# Designing a minibinder against an acyl carrier protein

The binder covers a largely helical patch on an acyl carrier protein from Sphingomonadales. Small and nonpolar side chains line the middle of this patch, with a phenylalanine on a neighboring loop and acidic residues around the rim.

The target sequence: MSSDPQTGSVVETSATDTDATLRAILRDVLALDAAKVASFDADTGLFGYLPELDSMAVAGLLTEMEDRLDIIIDDDEVDGEMLETYGALLAFSEAKRGQ

The starting binder, 76 residues long: SNLPDGEKRALLAILKKIKEKVLKAFALPHLKAIKERRKAKGDGKKRARLLAEMKSLNATEHEAMAVLDGIEAKIR

The binder's first helix supplies most of the interface, running from the target's F47 across V58 and A59 to D67. Its second helix meets the target's D54, S55 and M56. All structures and effects on binding described here are computational predictions, with nothing measured. Each variant is made from the running best, initially the starting binder, and compared with it.

1. What does I34L, in the first helix, do? It is predicted to leave the complex about as stable as before, and is not kept. Isoleucine rests against the target's A59 and T63, while leucine keeps only T63, and the binder's K16 also leaves the target's Y49. Neither lost contact appears to matter much.

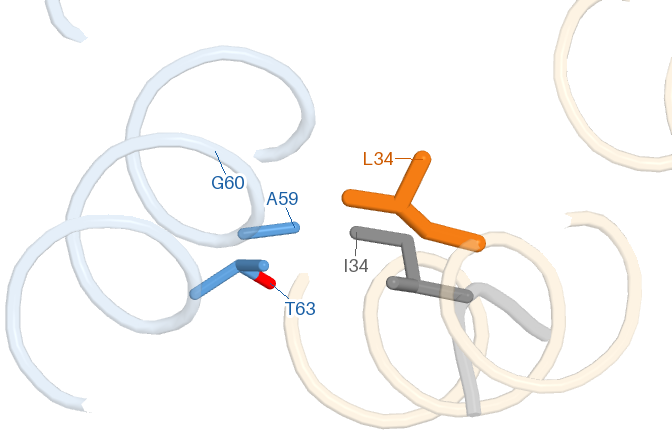
I34L beside the target's A59, G60 and T63, with the old side chain in gray, the new one in orange and target residues in blue. Throughout, dashed lines are the polar contacts of just the one model drawn; the discussion ignores those that don't recur across predictions.

2. What if K24D/E61K reverses a charge on each helix? The pair is predicted to destabilize the complex greatly and is dropped. The binder's K24 had hydrogen-bonded to the backbone of the target's V78, and E61 to the target's S55. The variant cannot be placed reliably, so its contacts are unknown. An aspartate may be unwelcome near the acidic rim, but either edit could be responsible.

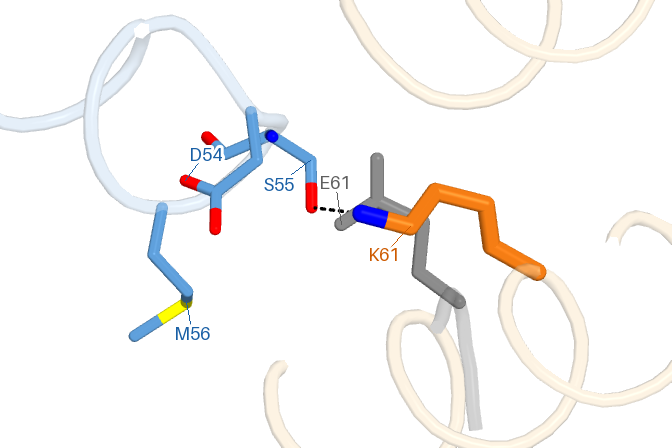
E61K with the target's D54, S55 and M56.

3. And E61I by itself? Again the prediction is a large destabilization, with no dependable binding arrangement, so glutamate stays. Isoleucine removes a negative charge close to the target's D54, but its side chain cannot hydrogen-bond to the target's S55. Relieving repulsion is apparently not enough if the replacement suits the site poorly.

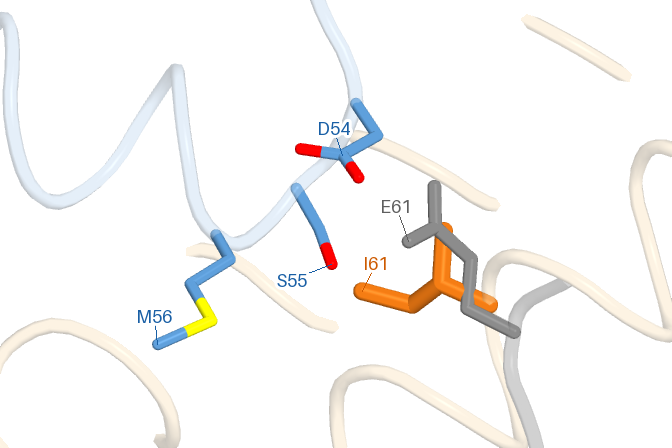
E61I laid onto the earlier design's pose, near the target's D54, S55 and M56.

4. How does the first helix take L31K? This edit is predicted to stabilize the complex greatly, and the variant becomes the running best. Like leucine, lysine lies against the target's A59 and L62, but it also forms a salt bridge with E66. Its hydrocarbon stem and charged tip plausibly suit this boundary between nonpolar and acidic surface. Elsewhere, the binder's K24 gains a hydrogen bond to the backbone of the target's D75.

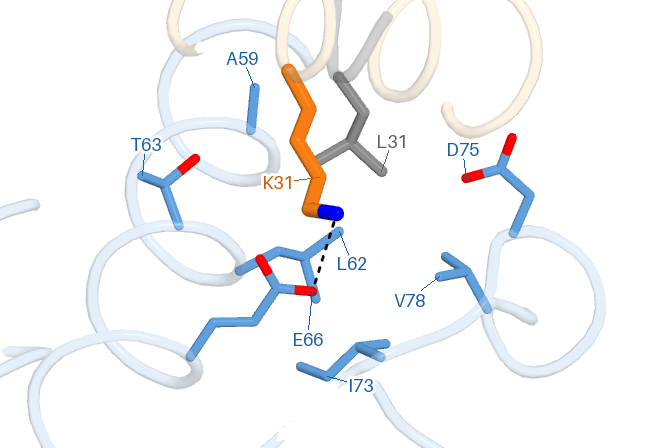
L31K among target residues including A59, L62 and E66.

5. What about K31R, which exchanges one positive side chain for another? It is predicted to destabilize the complex, so lysine remains. Arginine retains lysine's partners and adds a salt bridge to the target's D75 and a hydrogen bond to the backbone of I73. Meanwhile, the binder's L28 and H62 no longer rest against the target's V78 and D54, respectively. Accommodating the larger group may cost more elsewhere than it earns locally.

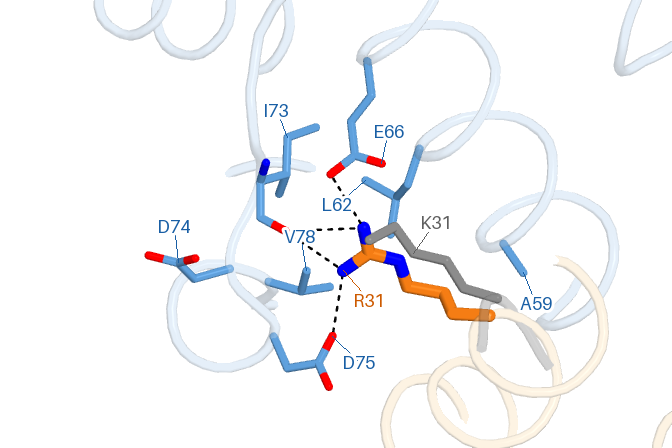
K31R with the target's E66, I73, D75 and their neighbors.

6. What follows from K24Y, in the first helix? A more stable complex is predicted, and the edit is carried forward. Lysine touched the target's V78 and bonded to the backbone at D75 and V78. Tyrosine spreads across the target's V58, V78, D79, G80 and L83 and hydrogen-bonds to the D79 backbone. Broader coverage of this loop probably explains the gain in this design.

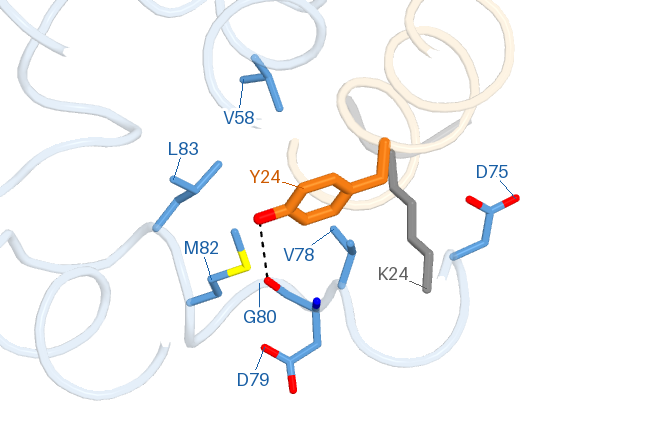
K24Y with target residues including V58, V78, D79 and L83.

7. How does L28N/E61F fare, with an edit on each helix? It is predicted to destabilize the complex severely and is set aside. Asparagine still meets the target's D75, as leucine did. Phenylalanine lies against the target's D54 and S55 but gives up glutamate's hydrogen bond to S55. That lost bond could matter, as could asparagine's weaker preference for helices, and the pair does not separate them.

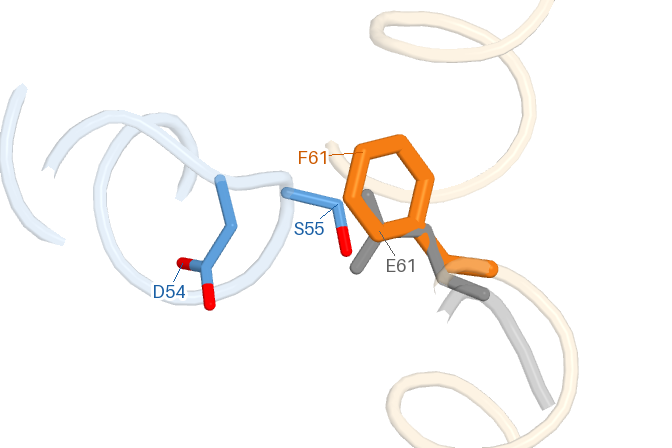
E61F next to the target's D54 and S55.

8. What happens with A27L/E61S, which enlarges one side chain and shortens another? Predicted stability falls sharply, and neither edit is kept. Serine preserves a hydrogen bond to the target's S55, while leucine touches the target's V58 and A59 in place of alanine's S55 and V58. The binder's K19 and E20 both lose the target's F47, suggesting that extra bulk at position 27 may shift the helix, though the serine could also contribute.

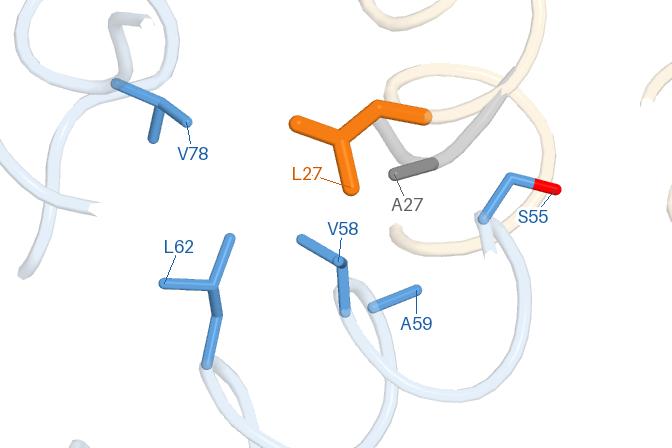
A27L amid the target's S55, V58, A59, L62 and V78.

9. What comes of K19R, earlier in the first helix? The swap is predicted to destabilize the complex greatly, so K19 stays. Lysine lies along the target's F47, whereas arginine only grazes the ring. On the binder's second helix, N58 also loses its hold on the target's M56. Since the charge is unchanged, side-chain shape seems to be what counts here.

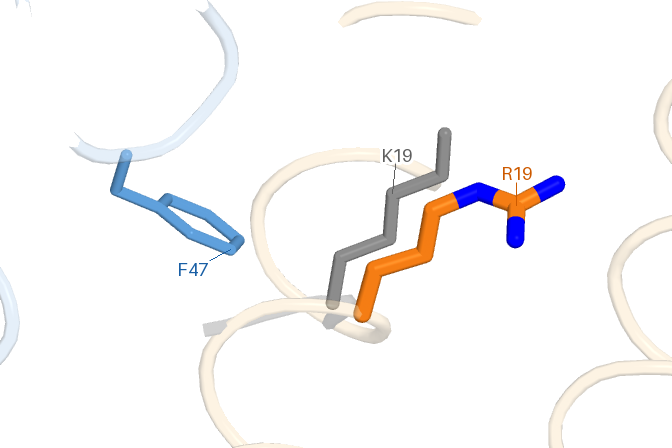
K19R beside the target's F47.

10. Where does D5N/E61Y take the design? It is predicted to stabilize the complex, and both edits join the running best. Binder position 5 has no lasting contact with the target before or after. Tyrosine lies against the target's D54 and S55 and removes the like-charge pairing with D54, making it the likelier contributor, though it is not tested alone. Phenylalanine touched the same residues in variant 7, so the difference may lie in the hydroxyl or in the accompanying edits.

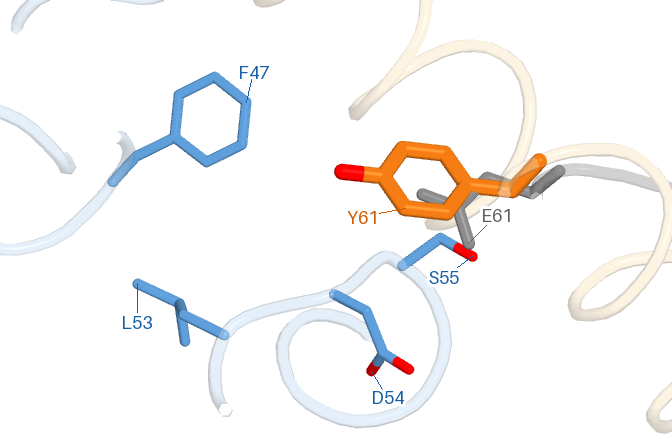
E61Y with the target's F47, L53, D54 and S55.

11. What of E20N/H30I, both in the first helix? Together they are predicted to stabilize the complex, and both are adopted. Asparagine keeps glutamate's contacts with the target's F47 and G80 without placing a negative charge near E84. Isoleucine covers the target's M56 and A59, as histidine did, and reaches S55 too. The binder's N58 also gains hydrogen bonds to the target's D54 and the S55 backbone. Reduced repulsion and a closer fit may both help.

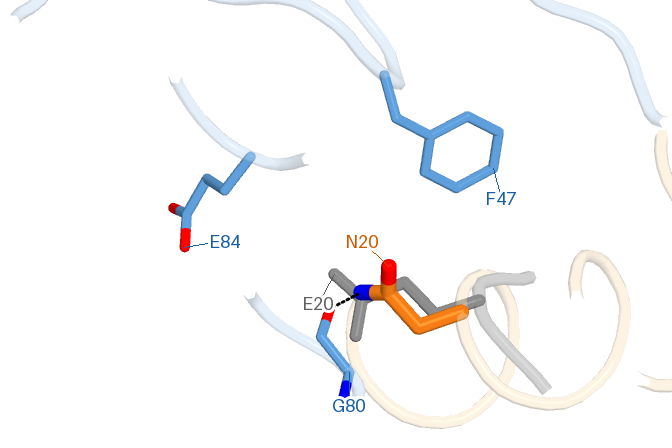
E20N near the target's F47, G80 and E84.

12. What if Y24S/F26A trims two aromatic side chains? Predicted stability hardly moves, and the running best stands. Serine only brushes the target's V78, giving up tyrosine's contacts with D79 and L83, while binder position 26 scarcely reaches the target's S55 either way. The contacts do not explain why losing the tyrosine costs so little; perhaps the edits adopted since variant 6 have reduced its importance.

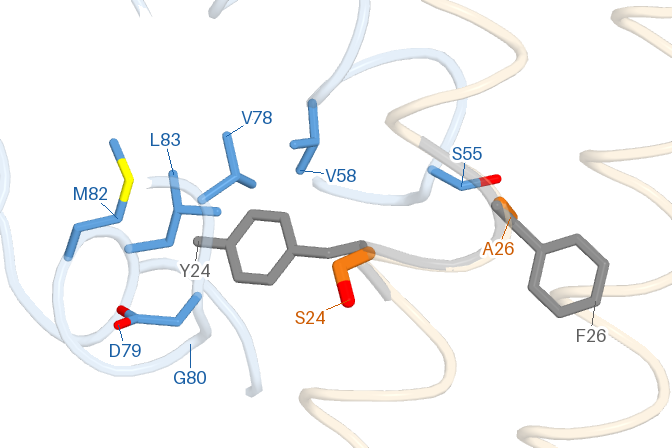
Y24S/F26A with target residues including S55, V78, D79 and L83.

13. How does A27V/N58V do, placing a valine on each helix? A large destabilization is predicted, and the variant is discarded. The binder's A27 had sat against the target's S55 and V58, while N58 hydrogen-bonded to the target's D54, S55 and M56. No trustworthy arrangement emerges for the variant. Valine could crowd the first site, and its side chain cannot supply the bonds at the second.

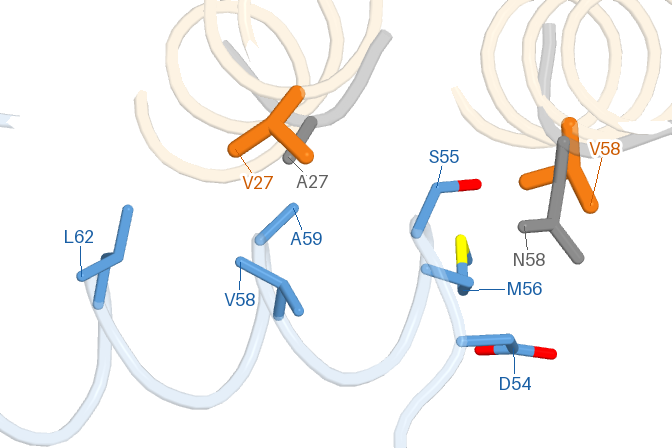
A27V/N58V with the target's D54, S55, M56, V58 and nearby residues.

14. What is the effect of F26L/R38Y, along the first helix? The pair is predicted neither to stabilize nor to destabilize the complex appreciably, and is not taken up. Leucine, like phenylalanine, only skims the target's S55. Tyrosine loses arginine's salt bridge to the target's D67 and finds no regular partner. That bridge seems dispensable, as is common for charge pairs at the edge of an interface.

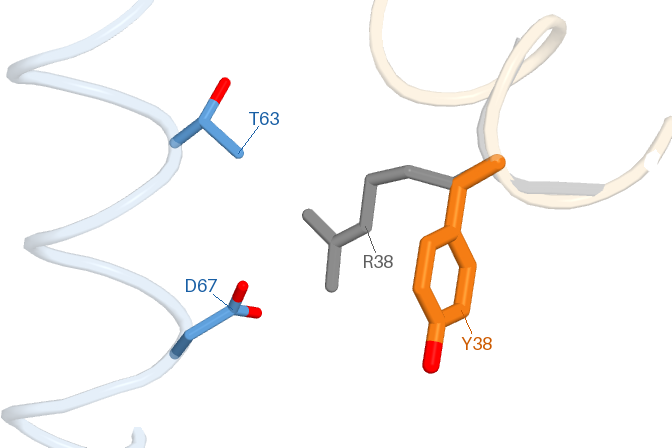
R38Y with the target's T63 and D67.

15. What does removing one carbon through I30V change? The complex is predicted to be about equally stable, and isoleucine stays. Valine still touches the target's M56 and A59, although both it and the binder's L23 lose contact with the target's S55. Either branched nonpolar side chain appears adequate here.

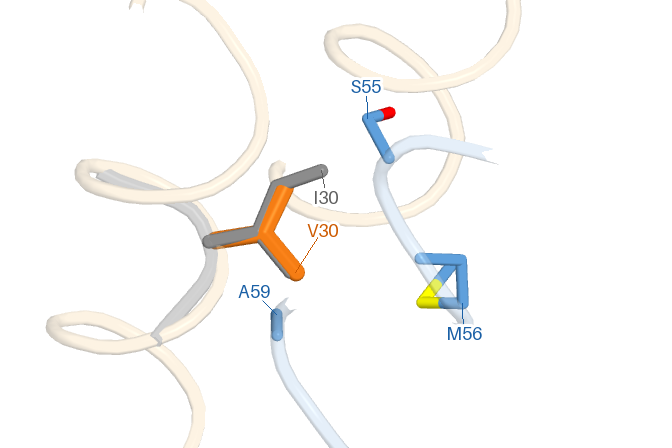
I30V beside the target's S55, M56 and A59.

16. What happens when Y24K restores the starting residue? The prediction is essentially unchanged, so the running best keeps tyrosine. Lysine gives up the target's D79 and L83 but recovers its backbone hydrogen bonds to D75 and V78. Together with variant 12, this suggests that tyrosine's earlier advantage depended on the rest of the binder.

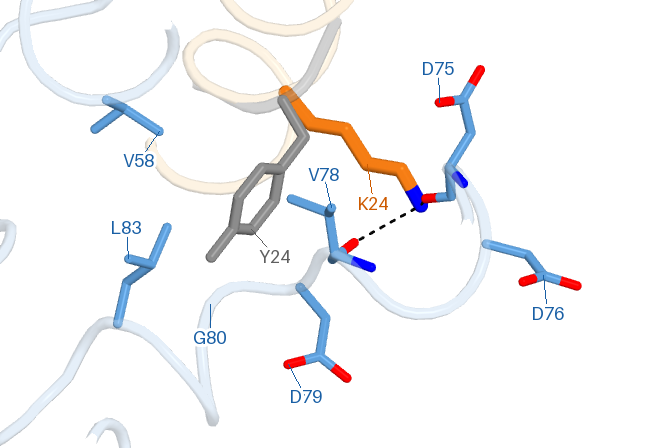
Y24K among target residues including D75, V78, D79 and L83.

17. And F26I/N58M, with one edit on each helix? This variant is predicted to destabilize the complex heavily and is rejected. Its position on the target is too uncertain for contacts to be read. The binder's F26 had hardly any contact, and other replacements there were tolerated, so suspicion falls on losing N58's hydrogen bonds to the target's D54, S55 and M56. That remains an inference, since N58M is not tested alone.

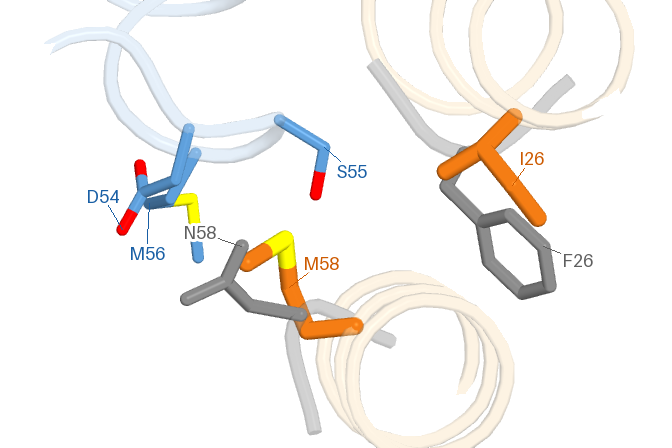
F26I/N58M with the target's D54, S55 and M56.

18. What does K31L, another return to a starting residue, bring? Predicted stability stays about level, and lysine is retained. Leucine touches only the target's L62, losing A59, the salt bridge to E66 and a hydrogen bond to the I73 backbone. These contacts do not account for so mild a result after the large gain in variant 4. The interface may now draw enough support from elsewhere.

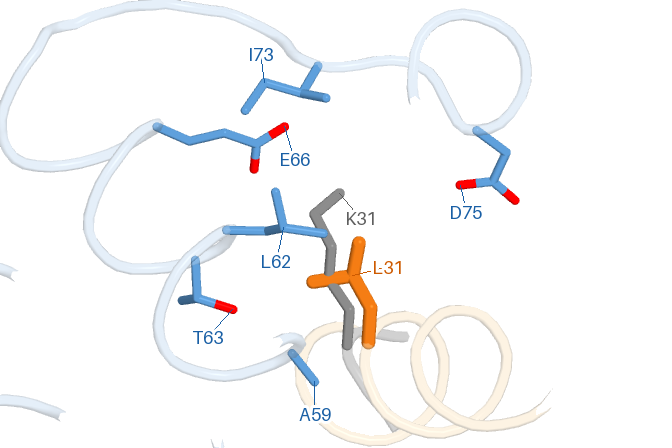
K31L with target residues including A59, L62, E66 and I73.

19. How does the complex respond to L28Y/N58K? The pair is predicted to destabilize it and is not kept. Tyrosine preserves leucine's contacts with the target's D75 and V78 and adds a hydrogen bond to the D75 backbone. Lysine still touches the target's M56 but makes none of asparagine's hydrogen bonds, and the binder's K31 loses its bond to the target's I73. The missing bonds at binder position 58 are a plausible cause, consistent with variants 13 and 17.

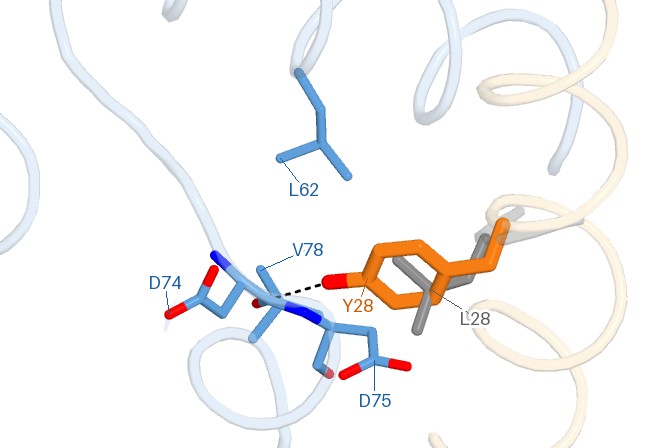
L28Y near the target's L62, D74, D75 and V78.

The best design overall is variant 11, carrying D5N/E20N/K24Y/H30I/L31K/E61Y. It is predicted to form a far more stable complex than the starting binder, and its interface is modelled with confidence.

Its sequence: SNLPNGEKRALLAILKKIKNKVLYAFALPIKKAIKERRKAKGDGKKRARLLAEMKSLNATYHEAMAVLDGIEAKIR

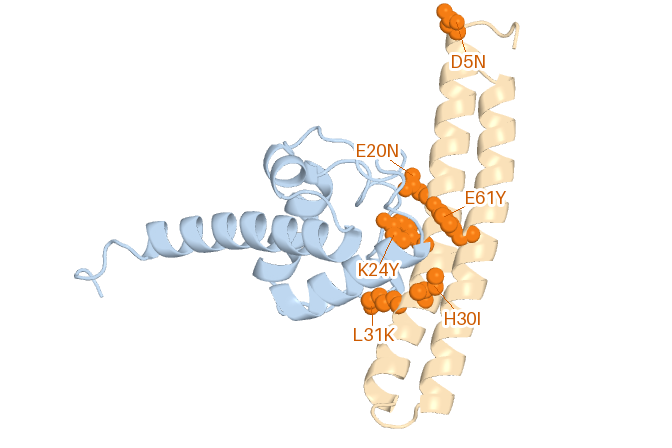
The whole final complex, with the target in pale blue, the binder in pale orange and the side chains that differ from the start as orange spheres.

What, then, does this target want from a binder? Along the first helix, the predictions favor a closely fitting, largely nonpolar face. The binder's K19 and L23 cover the target's F47, a small A27 sits against the target's S55 and V58, and L28 meets the target's D75 and V78. Isoleucine or valine at binder position 30 suits the target's M56 and A59. On the second helix, the predictions favor asparagine at 58, hydrogen-bonding to the target's D54 to M56 stretch, with tyrosine at 61 beside it.

Around the acidic rim, the favored design has neutral side chains at binder positions 20 and 61, where glutamates once faced the target's E84 and D54. Lysine at binder position 31 and tyrosine at 24 each improve predicted stability when introduced, yet either can be reverted in the final design with little effect. Binder positions 26, 34 and 38 appear tolerant of the replacements tried.

The predictions argue against arginine at binder positions 19 or 31 and isoleucine at 61. They also discourage enlarging A27 or replacing N58, although that evidence comes only from paired edits. Throughout, they appear to favor side chains that preserve their neighbors' fit over those that simply add contacts or positive charge.